# Shaping a minibinder against a nucleotidyltransferase domain

The target is a nucleotidyltransferase domain-containing protein from the Bacteroidota/Chlorobiota group: MPYGLSENILRQLTAVFDKYIQINEVILYGSRAKGNYNEGSDIDLTIVGDQLDFSILQQVNTDIDQLNLPWLFDISDYKTINNKKLIDHINRVGITIYKEEQ

The starting design is a minibinder of 86 residues: PPETRADRFFLGLIRQLRETGDVEAVLQAGSEEARQYRRLPPEKQEIVRRFLQKANDLDPDEQDRRRDGYLENFRELIQEELDALD

Predicted complex (target, then binder):
């Protein structure tokens, strides 16, 4: 069960991301990506997409809420991140869990 | 599909939660479900708590509409540990 997420849960997340052509890549970071998490830890995701905007992020959040999963998902737009330490962390330990097919 | 041990465990906790609205009180009570909860590994206890917290944020009609979805995910995450208690 990679990062504490089963294949079934990852498939459910992928089905959500597939709905949005604006999503190029979804990157898991934070404690789960580092491997020092407990199974109840929140899930930190950042989404890569030049056409991604707040409206699409809000729709993604709503769709994930409807999956009835126990965790809170913290979902951000990668291009809006200004915190250098966070960018460095994501680039160093981030794990791509979704990538659109070219 | 037949009702599983995880189903009975989860639905029992939800029933108690609907009476009190207090997740921690339900999990610290003397019920069989609360005693089973306290025997789970700590990381699984946290998952159970998070499911109950999310359910508690919903009104009863929405809880009912989402019940099967929560049960499916609950079984996947907790069933094995519950079975191991016996």

The site is mostly loop. One target loop carries Asn38, Glu39, Gly40 and Asp42, making an acidic patch. Another runs from Asn68 through Pro70 and Trp71 to Leu72, just after a helix bearing Asp65, Gln66 and Leu67. Target Ser6, Asn8, Ile9 and Gln12 complete the surface. The binder's helix 4 spans the acidic patch and the Pro70 loop, while its helix 5 follows the stretch from Asp65 to Trp71 and reaches the target's N-terminal residues.

Every structure and every effect on binding described here is computed, not measured. Each candidate is made from the best design so far, the incumbent, and compared with it.

## Around the target's Pro70 loop

What does N73R, a longer and positively charged side chain on helix 5, do to the design? The modelled interaction gets weaker. Binder Asn73 hydrogen bonds to target Gln12 and to the backbone of Leu67 and Asn68, and rests against Leu69. The arginine candidate has no reliable placement, but a plausible reading is that it overshoots partners that a short amide just reaches.

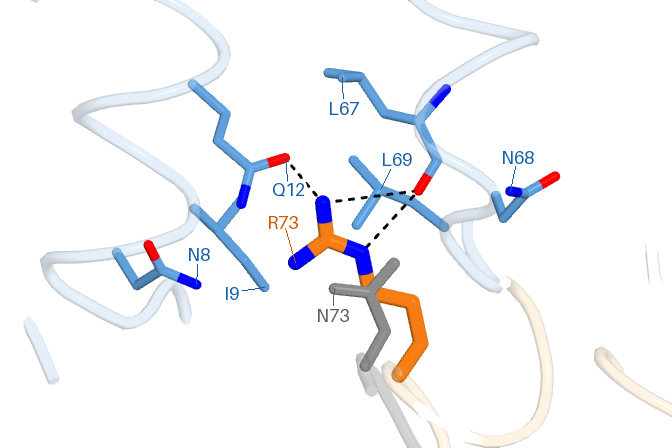
N73R is shown with the old side chain in gray, the new one in orange and target residues, including Gln12, Leu67, Asn68 and Leu69, in blue. Only one of the repeated predictions is pictured each time, with dashes for its possible hydrogen bonds; the text goes by what most predictions agree on, which may be fewer bonds.

How about F51M+N73V, with a nonpolar replacement on each of helices 4 and 5? By the model, this candidate is less likely to bind. Binder Phe51 lies against target Pro70, and methionine trades its flat ring for a flexible chain, while valine cannot make the side-chain hydrogen bonds of Asn73. The new contacts are uncertain, and either mutation could be responsible.

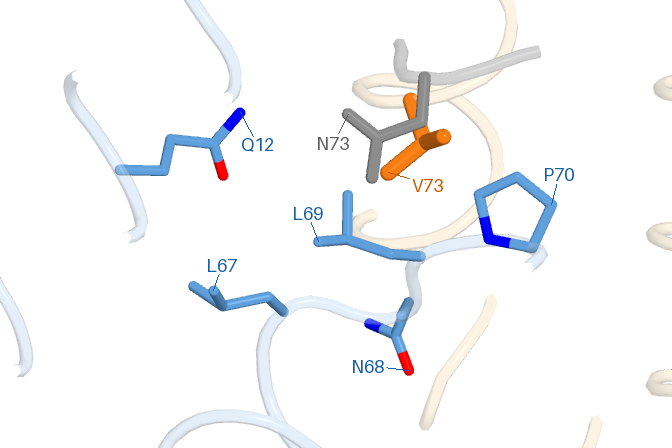
N73V is shown beside target Gln12 and the stretch from Leu67 to Pro70.

Does D59P, in the binder loop between these helices, make a difference? It strengthens the modelled interaction, and the candidate becomes the incumbent. Neither aspartate nor proline keeps a steady hold on the target, so contacts do not explain the gain. Proline restricts the backbone and may help set the helices in position.

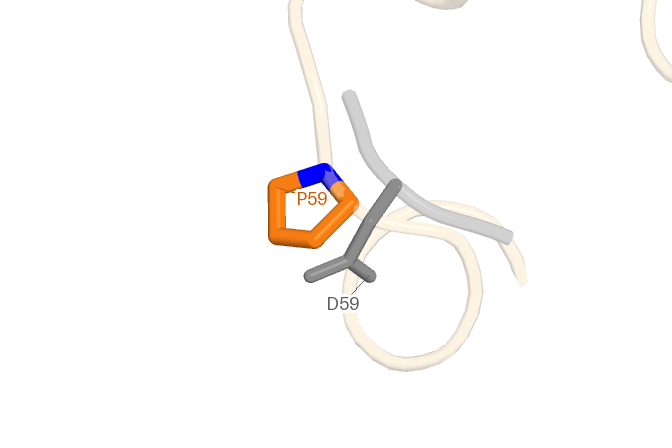
D59P is shown with no target residue near enough to be drawn.

What follows when L77E puts a charge on helix 5? Binding becomes far less likely, by the model. Binder Leu77 nestles against the rings of target Pro70 and Trp71, whereas the glutamate candidate finds no dependable fit. A carboxylate here would probably have to shed water with little to compensate it.

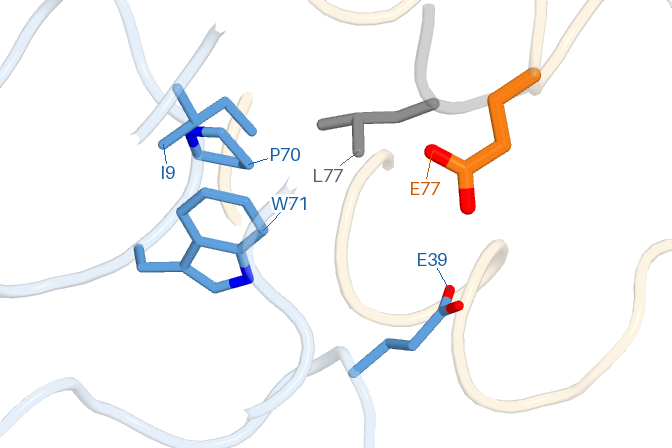
L77E is overlaid on the earlier design's pose, near target Ile9, Glu39, Pro70 and Trp71.

## Helix 4 and the target loops it spans

Suppose the early part of helix 4 takes P42E+E43D: what then? The modelled interaction stays about the same, and the incumbent is kept. Binder position 42 has no lasting target contact as either residue. Binder Glu43 touches target Asn38 and sits near the like charge of Glu39, while the shorter Asp43 leans on Glu39 instead. This edge seems to accommodate the pair of acids.

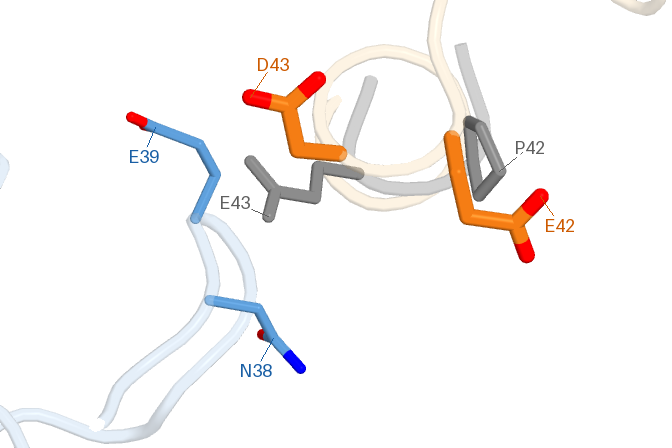
P42E+E43D is shown with target Asn38 and Glu39.

Farther along the helix, how does K54L fare? The modelled interaction gets much weaker. Binder Lys54 lies along target Pro70 and hydrogen bonds to the backbone of Leu69 and Trp71. Leucine offers hydrocarbon but no side-chain donor, which may be why this candidate cannot be placed with confidence.

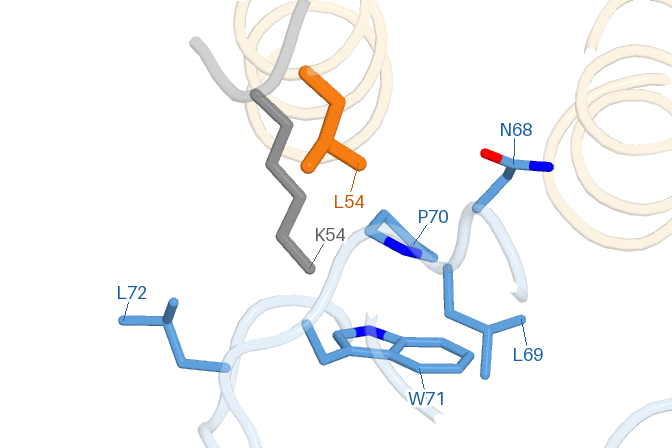
K54L is shown against the target loop from Asn68 to Leu72.

What comes of reversing a charge with E43R? The design is less likely to bind, by the model. Because binder Glu43 sits close to target Glu39, a positive residue might seem a natural partner. Yet Arg43 forms no salt bridge and only grazes target Asn38, where glutamate rests more fully. An opposite charge probably helps only if the side chain can bring it to its partner.

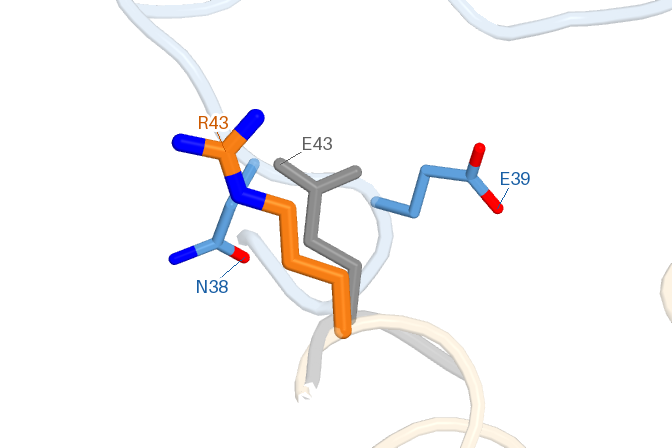
E43R is shown next to target Asn38 and Glu39.

And an aromatic ring in the same place, E43Y? Predicted binding falls sharply. Tyrosine removes the like charge beside target Glu39, but no trustworthy complex emerges to show whether the Asn38 contact survives. With aspartate tolerated in a pair, and arginine and tyrosine both losing, binder position 43 may prefer a modestly sized acid, though the contacts do not say why.

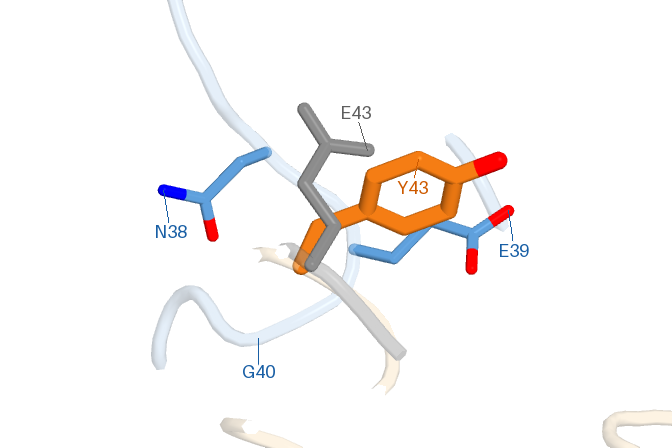
E43Y is laid onto the earlier design's pose, beside target Asn38, Glu39 and Gly40.

## Helix 5, from the target's Ser6 to its Asp65

What happens with P42E+E76D, which adds an acid to helix 4 and shortens one on helix 5? The modelled interaction weakens. Binder Glu76 hydrogen bonds to target Ser6 and Asn8, but Asp76 reaches only Ser6, and a new contact between binder Leu77 and target Ile9 does not make up the difference. Position 42 still has no steady partner, so lost reach is the likelier cause, although E76D is not tested alone.

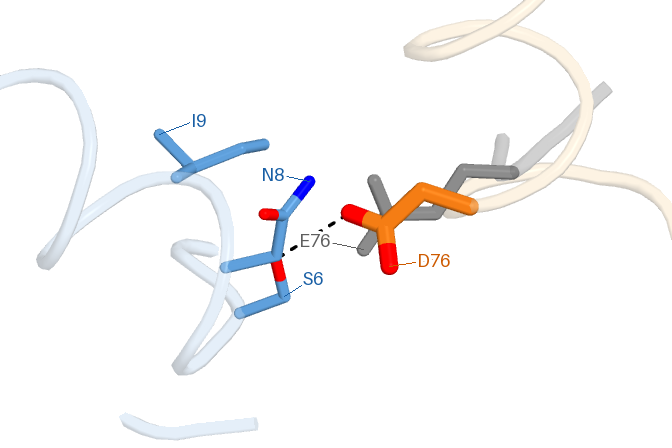
E76D is shown with target Ser6, Asn8 and Ile9.

What if that shorter acid comes with an aromatic neighbour, as E76D+L77F? This candidate is far less likely to bind, by the model, and its position on the target is unresolved. The mutations put at risk both the hydrogen bonds of binder Glu76 and the fit of Leu77 on target Pro70 and Trp71. The steeper drop than with P42E+E76D suggests that phenylalanine fits poorly, but its effect is not isolated.

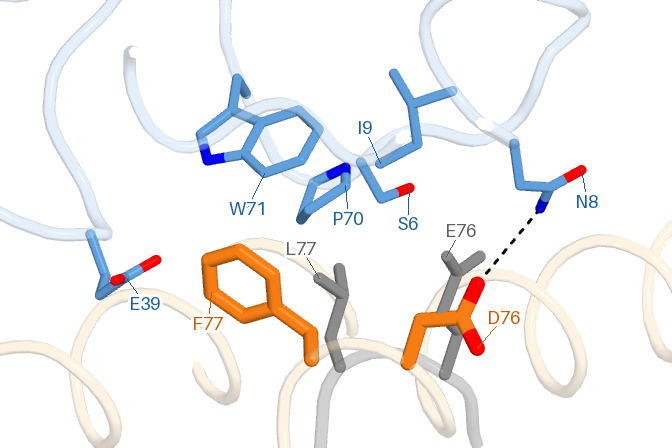
E76D+L77F is shown among target Ser6, Asn8, Ile9, Pro70 and Trp71.

How much can a single methyl group matter, as in G69A? Here it makes the modelled interaction much weaker. Binder Gly69 just brushes target Asn68, and with alanine no convincing arrangement is found. Alanine usually suits a helix better than glycine does, so the likely explanation is space: helix 5 may pass too close to the target to admit a side chain.

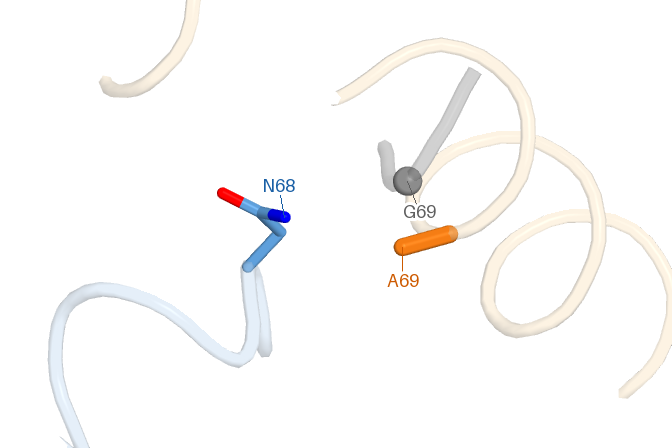
G69A is shown opposite target Asn68.

Is one positive residue as good as another in R66K? By the model, lysine leaves the design far less likely to bind. Binder Arg66 forms a salt bridge with target Asp65, hydrogen bonds to that residue's backbone and to Asn68, and lies against Gln66 and Asn68. The lysine candidate's contacts cannot be trusted, but its single amine presumably cannot span the partners that a broad guanidinium group serves together.

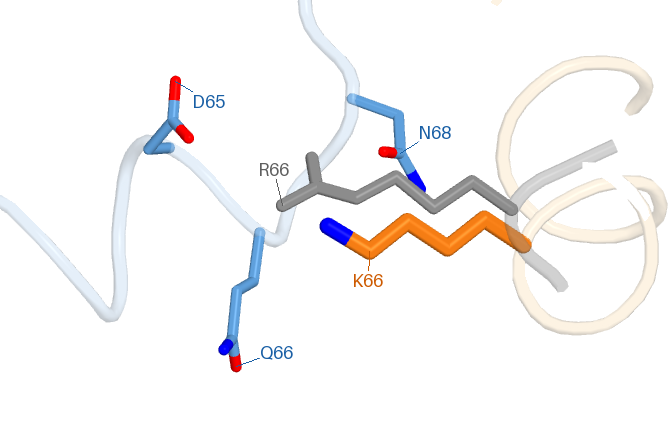
R66K is shown with target Asp65, Gln66 and Asn68.

Back at position 73, what does N73F bring? It brings a large loss in predicted binding, with no settled complex. In the incumbent, Asn73 hydrogen bonds to the backbone of target Leu67 and Asn68 and touches Leu69. A phenyl ring is bulkier and cannot supply those bonds. Together with the arginine and valine candidates, this points to a need for a small polar side chain.

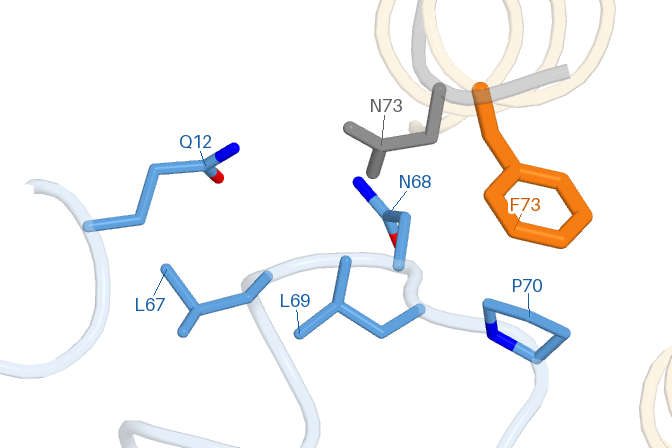
N73F is superimposed on the earlier design's pose, near target Gln12, Leu67, Asn68 and Leu69.

## The lysines of helix 4

Where does K44I, exchanging a charge for a branched hydrocarbon, leave the design? Its modelled interaction is far weaker. Binder Lys44 makes a salt bridge with target Glu39, which isoleucine cannot do, and the candidate has no well-defined bound position. The acidic patch appears to need a countercharge here, though it does not reward one at neighbouring binder position 43.

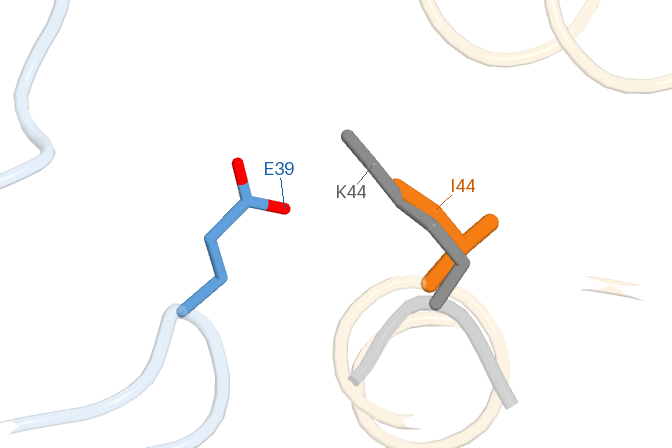
K44I is set onto the earlier design's pose, beside target Glu39.

Proline has been tried in a loop, so what does it do in a helix, as K54P? Binding is much less likely, by the model, and no firm placement results. Proline cannot replace the hydrogen bonds from binder Lys54 to the backbone of target Leu69 and Trp71. It may also distort the helix, but since helix-friendly leucine loses heavily too, the missing amine is the simpler shared explanation.

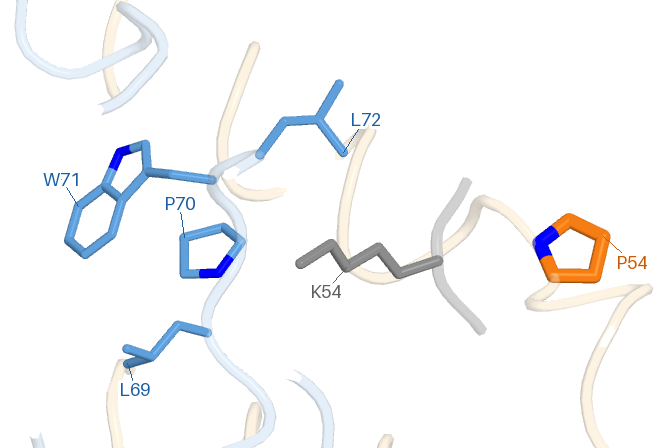
K54P is overlaid on the earlier design's pose, alongside target Leu69, Pro70, Trp71 and Leu72.

## Across both binding helices

What is the effect of P1S+Y70F, which changes the binder's first residue and removes a hydroxyl from helix 5? The modelled interaction gets stronger, and both mutations join D59P in the incumbent. Binder Phe70 rests on target Asn68 as tyrosine does, while position 1 has no stable contact before or after. Elsewhere, binder Ile47 gains contact with target Trp71, and binder Lys54 loses its packing against target Pro70. The interface may settle a little differently, but neither mutation can be credited alone.

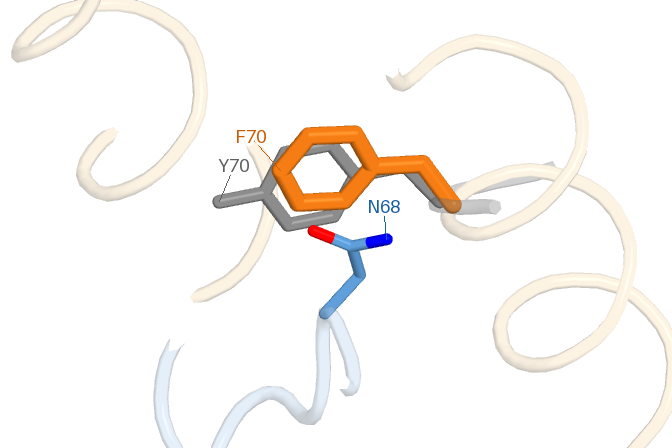
Y70F is shown against target Asn68.

How does an exchange of arginine for lysine play out on helix 4, in R50K? The candidate is more likely to bind, by the model, and takes over as incumbent. Like the arginine, binder Lys50 forms a salt bridge with target Asp42, hydrogen bonds to the backbone of Gly40 and lies against Gly40 and Pro70. These unchanged contacts do not explain the gain, though a slimmer tip may fit more easily. The contrast with R66K shows how much a conservative mutation depends on its surroundings.

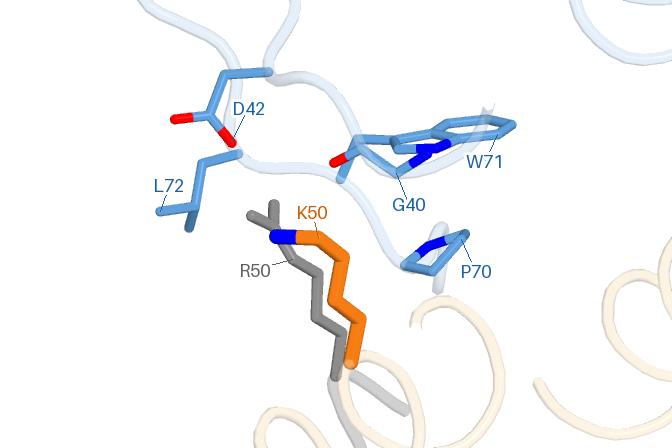
R50K is shown among target Gly40, Asp42, Pro70, Trp71 and Leu72.

What about removing a side chain from helix 5 with R65G? The modelled interaction becomes much weaker, so the incumbent stands. Binder Arg65 has no persistent target contact, and the glycine candidate yields no credible complex, so no lost contact accounts for the result. Glycine may loosen the helix right beside binder Arg66.

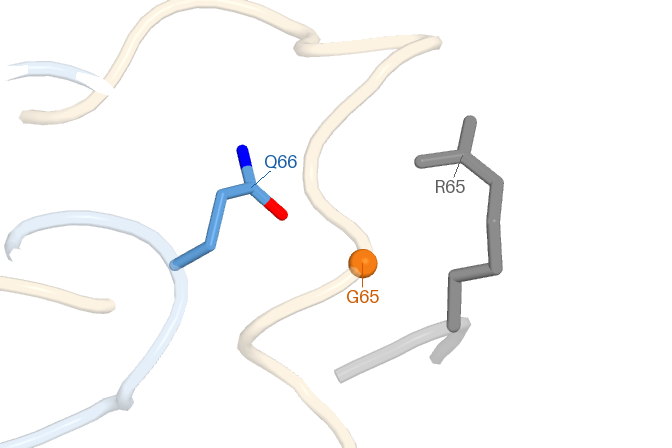
R65G is laid onto the earlier design's pose, near target Gln66.

## The whole interface

The best design overall carries P1S+R50K+D59P+Y70F. By the model it is far more likely to bind than the starting design, and its interface is predicted with confidence.

Its sequence is: SPETRADRFFLGLIRQLRETGDVEAVLQAGSEEARQYRRLPPEKQEIVRKFLQKANDLPPDEQDRRRDGFLENFRELIQEELDALD

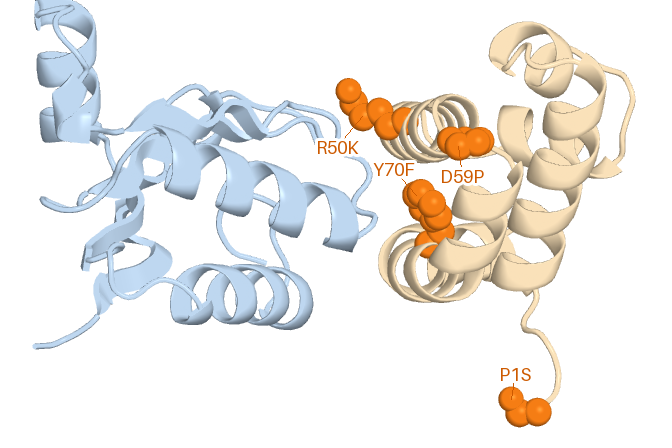
The final complex is shown with the target in pale blue, the binder in pale orange and the side chains that differ from the start as orange spheres.

On binder helix 4, the predictions favor well-placed positive charges: Lys44 for target Glu39, Lys50 for target Asp42 and the Gly40 backbone, and Lys54 for the backbone of target Leu69 and Trp71. They also favor a nonpolar cover over target Pro70 and Trp71, supplied jointly by binder Ile47, Phe51 and Leu77.

On helix 5, they favor side chains of matching reach: arginine at 66 for target Asp65 and Asn68, a small amide at 73 for target Gln12 and the backbone of Leu67 and Asn68, and probably the full length of glutamate at 76 for target Ser6 and Asn8. Opposite target Asn68, they favor glycine at binder position 69 and retain an aromatic ring at 70. Proline suits the connecting loop at 59.

The predictions argue against replacing the binder's Lys44, Lys54 or Asn73 with nonpolar residues, adding bulk at 43, 69 or 73, and putting an acid, or perhaps a large ring, at 77. They also disfavor lysine at 66 and glycine at 65, a reminder that a residue can matter without holding the target itself.